Changing a nanobody against a Panacea domain-containing protein

Our target was a Panacea domain-containing protein from Kocuria palustris. Its sequence, which may cover just one domain, was this: MSTPESRSVLDVATYILERAEAPMTQRKLHQLCYLAHAWHLAITSRPLFHEPIMAGPDGVWIPALDEALED

We began with a nanobody of 125 residues: EVQLLESGGGLVQPGGSLRLSCAASGRTRGIYGVGWFRQAPGKGREFVATIVSLGSRTYYGDSVKGRFTISRDNSKNTAYLQMNSLRAEDTAVYYCAASLDVSFRPEPAGLYDYWGQGTQVTVSS

The predicted pose of the binder on its target:
Amino acid sequence: MSTPESRSVLDVATYILERAEAPMTQRKLHQLCYLAHAWHLAITSRPLFHEPIMAGPDGVWIPALDEALED
Amino acid sequence: EVQLLESGGGLVQPGGSLRLSCAASGRTRGIYGVGWFRQAPGKGREFVATIVSLGSRTYYGDSVKGRFTISRDNSKNTAYLQMNSLRAEDTAVYYCAASLDVSFRPEPAGLYDYWGQGTQVTVSS
Repeated sequence: MSTPESRSVLDVATYILERAEAPMTQRKLHQLCYLAHAWHLAITSRPLFHEPIMAGPDGVWIPALDEALED
Repeated sequence: EVQLLESGGGLVQPGGSLRLSCAASGRTRGIYGVGWFRQAPGKGREFVATIVSLGSRTYYGDSVKGRFTISRDNSKNTAYLQMNSLRAEDTAVYYCAASLDVSFRPEPAGLYDYWGQGTQVTVSS
């Protein structure tokens, strides 16, 4: 990760994709970004990224990531 | 369902240029990547270029780097392949392809769920 105060969810998504062995659905990418954020928060007591995470009937989704993937 | 329609192919002299277009229609929301593959007679399908949504990243096959440029216009659901400094070995049928799944390695043809019917590019003196 680059600077400690300027993480974005897009950086997190890119990191996850660089490590993935196979393609994944966009929904799975949202879920993995959320899990990375939650784990980081649990360990460090600080958010991994600051873009909003929304909860809905189909689970969590991240509007900033959604916009970047639908672009 | 997504339909892809290529256009812009044709006959061109060595050193010339062509611009291919790939227009997407149907349920185009959720398309992550749009790319081009080509197939010359008697050869396998070769990766040419892809542009993906995340970070607007572009990828090029080694044989076309520096000569071809991929771009897109999301307002028109269209991707473009600008082909410059064309050579005889660029002669092939060029196929547009689109992926729904995300990947950092977009070169394999198996990533792509939708394919156009192809447009012929012929480079001949």

The site was largely helical. The target offered hydrophobic side chains at Ala13, Leu17 and Leu69, a loop through Pro23, Met24 and Thr25, and polar groups at Glu18, Gln26, Asp66 and Glu70. I number each chain sequentially, without an antibody scheme. Every structure and binding outcome I describe was computed by a prediction model, and none was measured. Each variant was made from, and compared with, the best design so far, which I call the reference.

The first change was Ser103→Phe in the binder's CDR3, where the serine rested against target Pro23. Predicted binding was greatly improved, and this variant became the reference. The phenylalanine only brushed target Leu17 and Pro23, so the contacts did not explain a gain of that size.

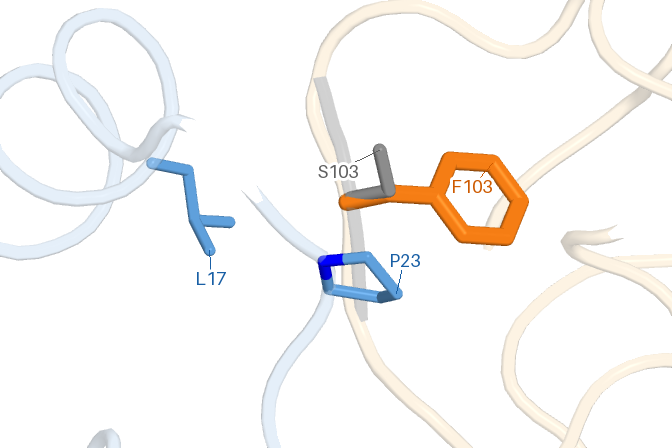
Ser103→Phe beside target Leu17 and Pro23, with the old side chain in gray, the new one in orange and target residues in blue. These views use one predicted model apiece and draw its polar contacts as dashes; a bond that most other predictions lack is treated as absent in the text.

Next came Leu54→Val in CDR2 with Phe104→Tyr in CDR3. Leu54 lightly touched a patch that included target Leu10, Ala13 and Leu69, while Phe104 lay against target Leu17 and Glu18. The pair was expected to hurt badly and was dropped. The variant could not be placed on the target with confidence. A shorter side chain or an added hydroxyl may have suited this mostly hydrophobic surface poorly, but neither was tested alone.

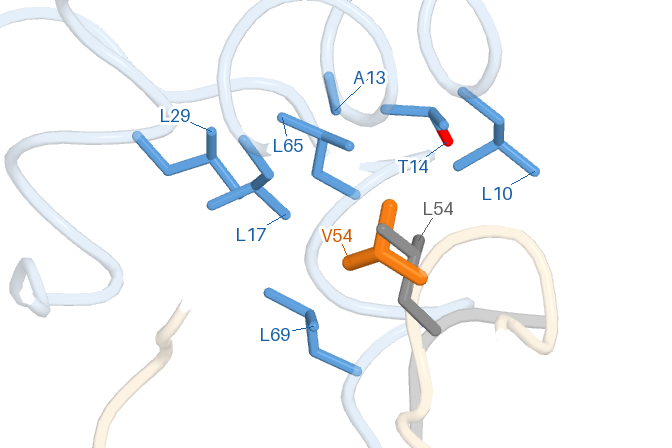
Leu54→Val among target residues including Leu10, Ala13, Leu17 and Leu69.

Leu111→Asp replaced a CDR3 leucine that sat against target Pro23. Predicted binding was sharply reduced, and the reference stood. No reliable binding arrangement emerged. A carboxylate is a poor partner for a proline ring, and this version of the loop may have depended on the leucine's nonpolar contact.

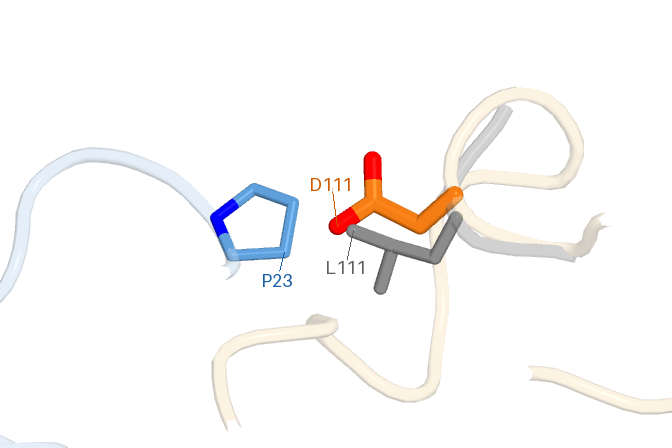
Leu111→Asp near target Pro23, with the variant laid onto the earlier design's pose.

Another variant combined Ile31→Pro in CDR1, Ser53→Leu in CDR2 and Arg105→Asn in CDR3. Ile31 grazed target Leu69 and Arg105 grazed target Glu18, while Ser53 both packed against Leu69 and hydrogen-bonded to its backbone. This was expected to be a much weaker binder and was set aside. Leu53 lay along target Leu69, Glu70 and Asp71 without the hydrogen bond, and Pro31 and Asn105 made no lasting contact. Binder Arg29 gained a salt bridge to target Asp66, while binder Gly30 lost its bond to target Gln26. Losing the serine hydroxyl was one plausible cost among several.

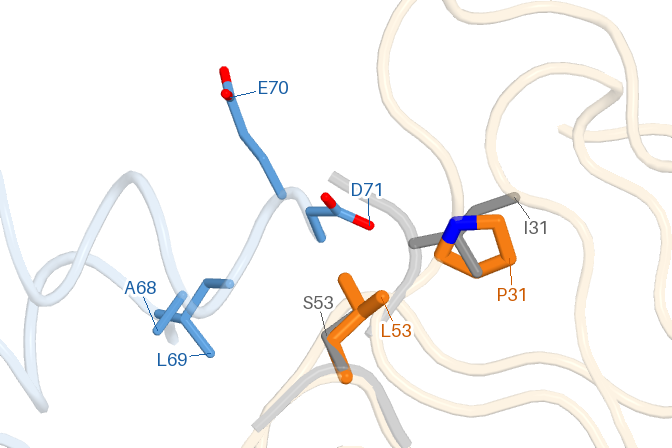
Ser53→Leu and Ile31→Pro with target Ala68, Leu69, Glu70 and Asp71.

Back in CDR3, Asp101→Leu replaced an aspartate lying against target Met24. Predicted binding was improved, and the leucine was carried forward. It spread across target Pro23, Met24 and Thr25, while its binder neighbor Val102 traded packing against target Met24 and Leu29 for Leu69. A nonpolar side chain probably suited this loop better than a charge, which is costly to remove from water.

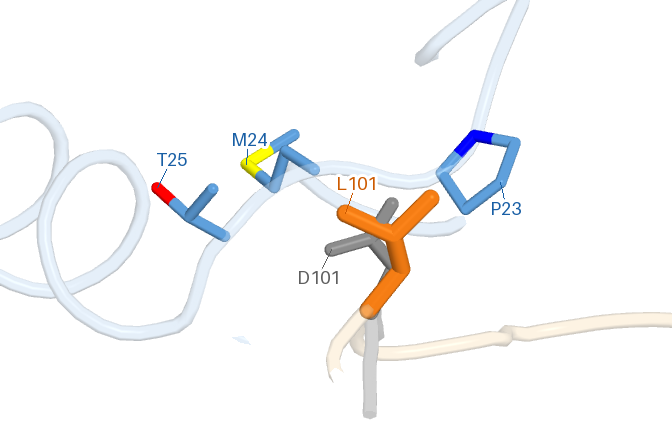
Asp101→Leu alongside target Pro23, Met24 and Thr25.

Then Ser56→Gly in CDR2 came with Pro106→Leu and Leu111→Asp in CDR3. Of the old residues, only Leu111 consistently touched the target, at Pro23. Together the changes were expected to hurt a great deal, and none was kept. Gly56 and Leu106 found no stable partner, and Asp111 only skimmed Pro23. Binder Leu54 and Val102 also lost their packing against target Leu69, suggesting a disturbance that spread across the interface.

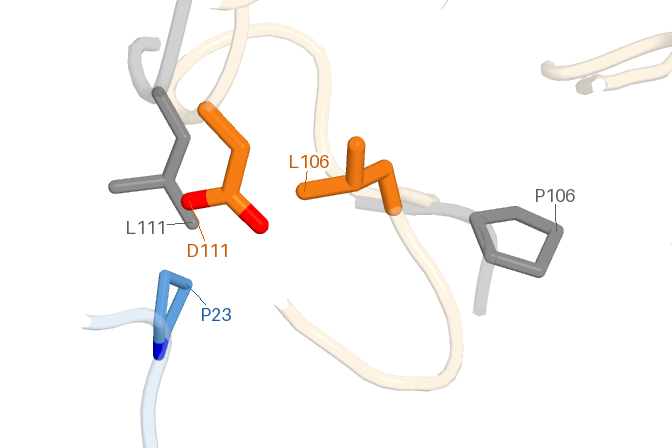
Leu111→Asp and Pro106→Leu with target Pro23.

Leu111→Asp was then made alone in the reference carrying Leu101, again removing a leucine that leaned on target Pro23. Predicted binding was reduced, so the reference was retained. The aspartate kept only a faint contact with the proline, and nothing else was gained or lost. The missing packing was the likeliest cost here.

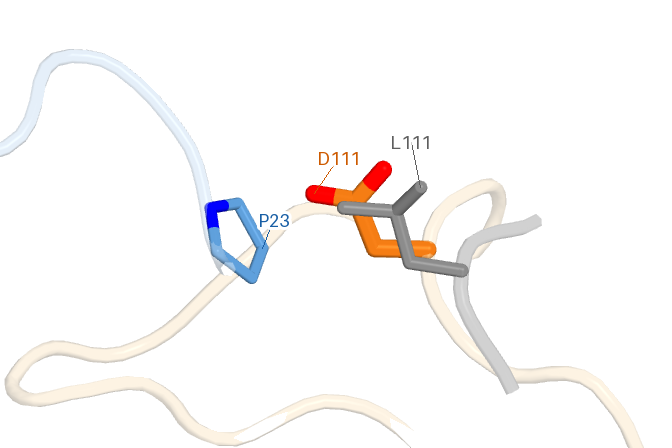
Leu111→Asp next to target Pro23.

Pro106→Leu was also made alone, at a proline with no regular target contact. The result was expected to be a far weaker binder and was discarded. The leucine did not engage the target either, but binder Tyr32, Leu54 and Leu101 lost packing against target Gln26, Leu69 and Met24, respectively. Proline restricts the backbone, so it may have been holding this particular CDR3 in shape.

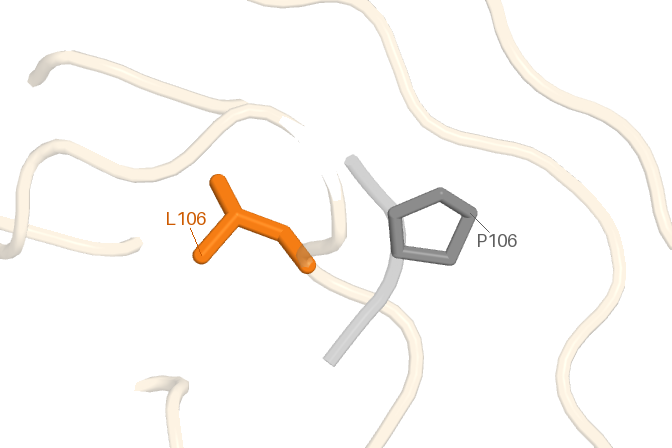
Pro106→Leu, with no target residue close enough to be drawn.

Leu100→Thr was paired with Phe103→Ser, both in CDR3. In the reference, Leu100 had no persistent contact and Phe103 rested on target Pro23. The pair was expected to help, and both changes entered the reference. Thr100 likewise had no steady partner, and the restored serine still met Pro23. The contacts left the gain unexplained. Perhaps the ring was dispensable once Leu101 covered Pro23, or perhaps threonine suited the loop.

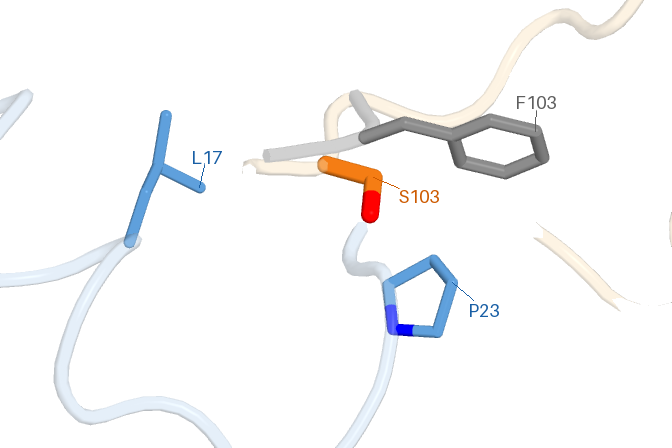
Phe103→Ser near target Leu17 and Pro23.

Ser53→Tyr replaced the CDR2 serine that nestled against target Leu69 and bonded to its backbone. Predicted binding was greatly reduced, and the serine stayed. Tyrosine made only glancing contact with target Leu69 and Asp71, and binder Gly30 and Tyr32 lost the hydrogen bonds they had by then formed with target Glu70. The ring probably carried its hydroxyl too far out to replace the serine's.

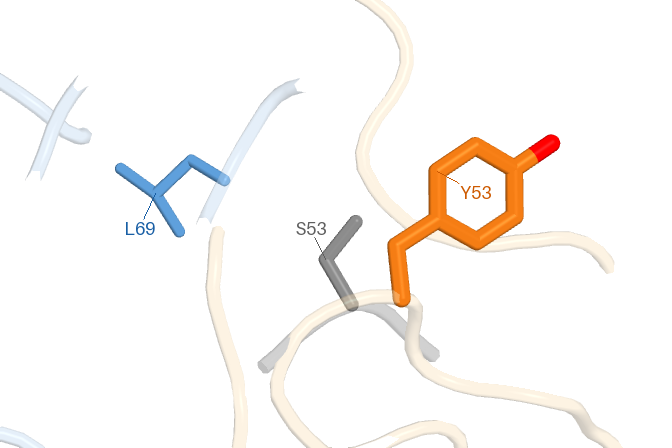
Ser53→Tyr beside target Leu69.

In CDR1, Tyr32→Ser removed a side chain that lay against target Gln26 and Leu69 and hydrogen-bonded to Glu70. This change was expected to hurt severely and was not adopted. The serine formed a hydrogen bond to Gln26, but the ring's contacts were gone, and binder Leu54 also lost its packing against Leu69. New polar contacts, including a salt bridge from binder Arg57 to target Glu18, apparently could not make up for the aromatic surface.

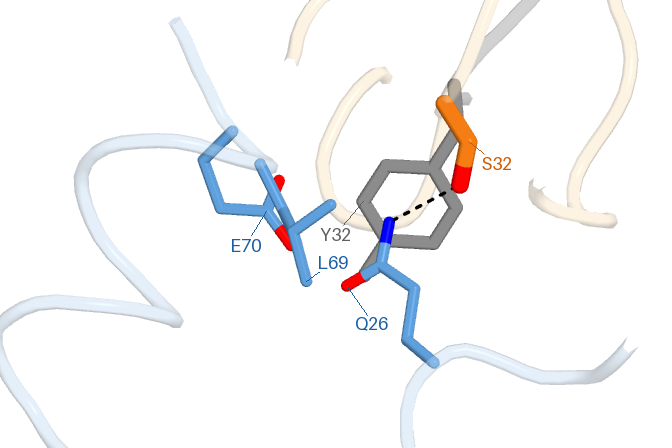
Tyr32→Ser with target Gln26, Leu69 and Glu70.

Gly30→Val, Leu54→Val and Phe104→His altered all three binding loops. The Gly30 backbone bonded to target Glu70, Leu54 sat on target Ala13, Ala68 and Leu69, and Phe104 covered target Leu17 and Glu18. Predicted binding was much reduced, leaving the reference in place. The modelled complex was too uncertain to read contacts from. Poorer hydrophobic coverage or the loss of glycine's flexibility could have been responsible.

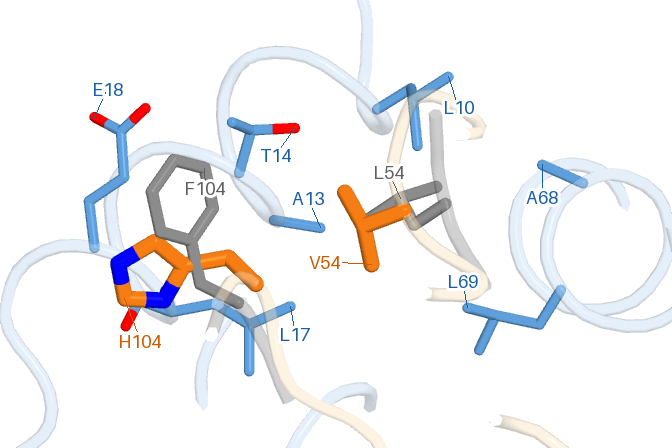
Leu54→Val and Phe104→His among target residues including Ala13, Leu17, Glu18 and Leu69.

Val102→Ser came with Arg105→Tyr in CDR3. Val102 touched target Leu17, Gln26 and Leu69 and made a backbone-to-backbone hydrogen bond with Met24, while Arg105 bonded to the target backbone at Glu18 and Ala20. This variant was expected to bind far more weakly and went no further. It had no dependable placement on the target. I suspect that a hydroxyl was unwelcome between the leucines, though losing the arginine may also have mattered.

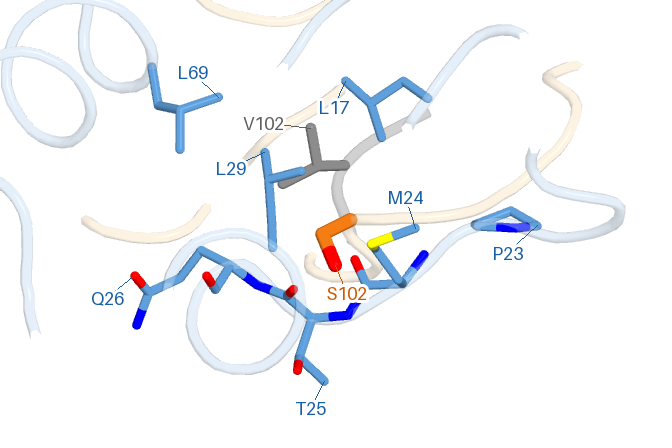
Val102→Ser laid onto the earlier design's pose, with target residues including Leu17, Met24, Gln26 and Leu69.

Pro106→Leu, Ala109→Pro and Leu111→Asp were then combined in CDR3. Pro106 and Ala109 had no sustained target contact, and Leu111 lay on target Pro23. Predicted binding was improved, and all three changes joined the reference. Leu106 now packed against Pro23, while Asp111 only brushed it. Binder Arg57 gained a salt bridge to target Glu18, although binder Arg105 lost its bonds to the target backbone and binder Glu107 lost its packing against Pro23. The new proline may have reshaped the loop so that Leu106 could take over from Leu111. However, Ala109→Pro was never tested alone, and positions 100 and 103 had changed since its companions were last tried.

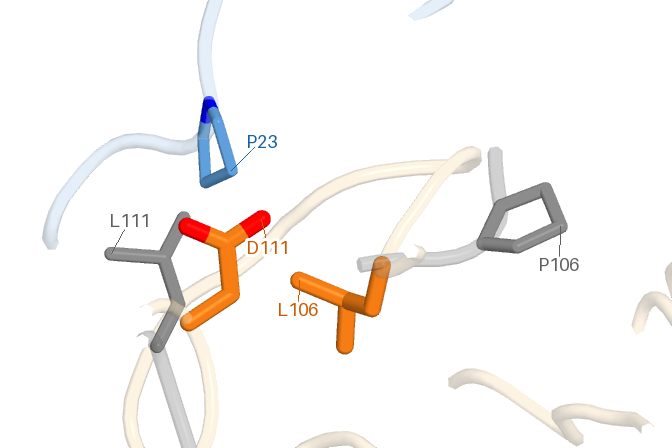
Leu111→Asp and Pro106→Leu shown with target Pro23.

Arg29→Phe replaced a CDR1 arginine that formed a salt bridge with target Asp66 and lay against Glu70. It was expected to hurt substantially, so the arginine remained. Phenylalanine found no lasting contact, and the hydrogen bonds from binder Gly30 and Tyr32 to target Glu70 disappeared. The positive charge probably helped hold CDR1 against this acidic stretch.

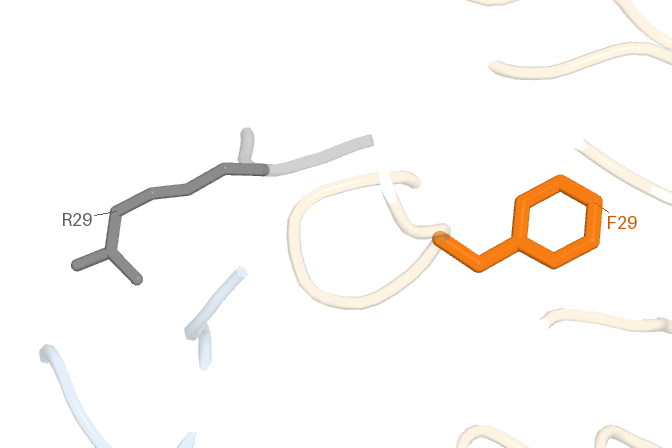
Arg29→Phe, with the old binder laid onto the new pose and no target residue close enough to be drawn.

In CDR2, Ser53→Ala was paired with Gly55→Leu. Ser53 touched target Leu69 and bonded to its backbone, whereas Gly55 had no regular partner. Predicted binding was strongly reduced, and neither change was kept. Ala53 met target Leu69 and Asp71 without the hydrogen bond, and Leu55 just reached target Thr14. Binder Arg29 lost its hold on target Asp66 and Glu70, and binder Gly30 lost its bond to Glu70. The missing hydroxyl was again a likely cause, though added bulk at position 55 could have contributed.

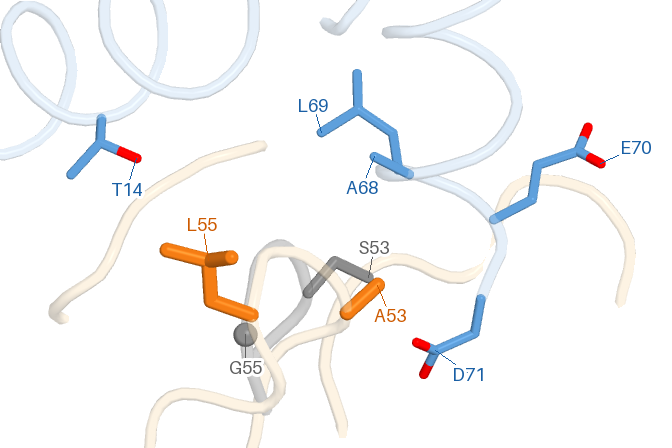
Ser53→Ala and Gly55→Leu with target Thr14, Ala68, Leu69, Glu70 and Asp71.

The best design overall therefore carried Leu100→Thr, Asp101→Leu, Pro106→Leu, Ala109→Pro and Leu111→Asp, and was expected to be a much stronger binder than the starting nanobody. Its interface was predicted with confidence, and its sequence was this: EVQLLESGGGLVQPGGSLRLSCAASGRTRGIYGVGWFRQAPGKGREFVATIVSLGSRTYYGDSVKGRFTISRDNSKNTAYLQMNSLRAEDTAVYYCAASTLVSFRLEPPGDYDYWGQGTQVTVSS

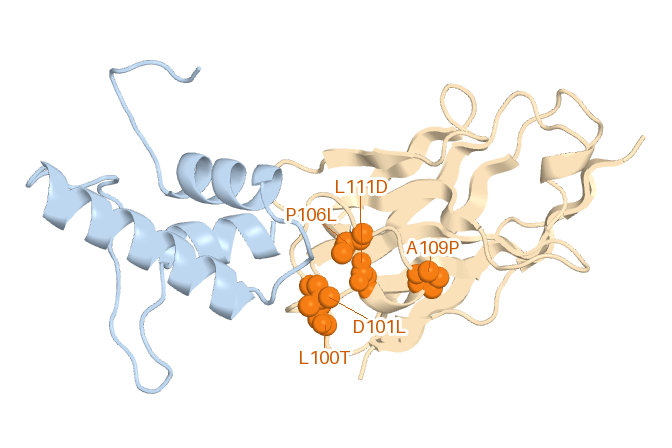
The whole final complex, with the target in pale blue, the binder in pale orange and the side chains that differ from the start as orange spheres.

So what did this target want from a binder? Along the target's Pro23 to Thr25 loop and around its Leu17, the predictions favored nonpolar side chains: leucine over aspartate at binder position 101, alongside Val102 and Phe104. They also favored a leucine against target Pro23, supplied from position 111 or, in a loop carrying Pro109, from position 106. Around target Asp66, Leu69 and Glu70, they favored a positive charge at binder position 29, an aromatic ring able to hydrogen-bond at 32, and a small hydroxyl side chain at 53.

The predictions argued against giving up Arg29, Tyr32 or Ser53. They also disfavored shortening Leu54 or making positions 102 and 104 more polar, though that evidence came only from combined changes. At binder positions 103, 106 and 111, the favored residue varied with the rest of CDR3, so a verdict reached in one version of the loop was an unsafe guide to the next.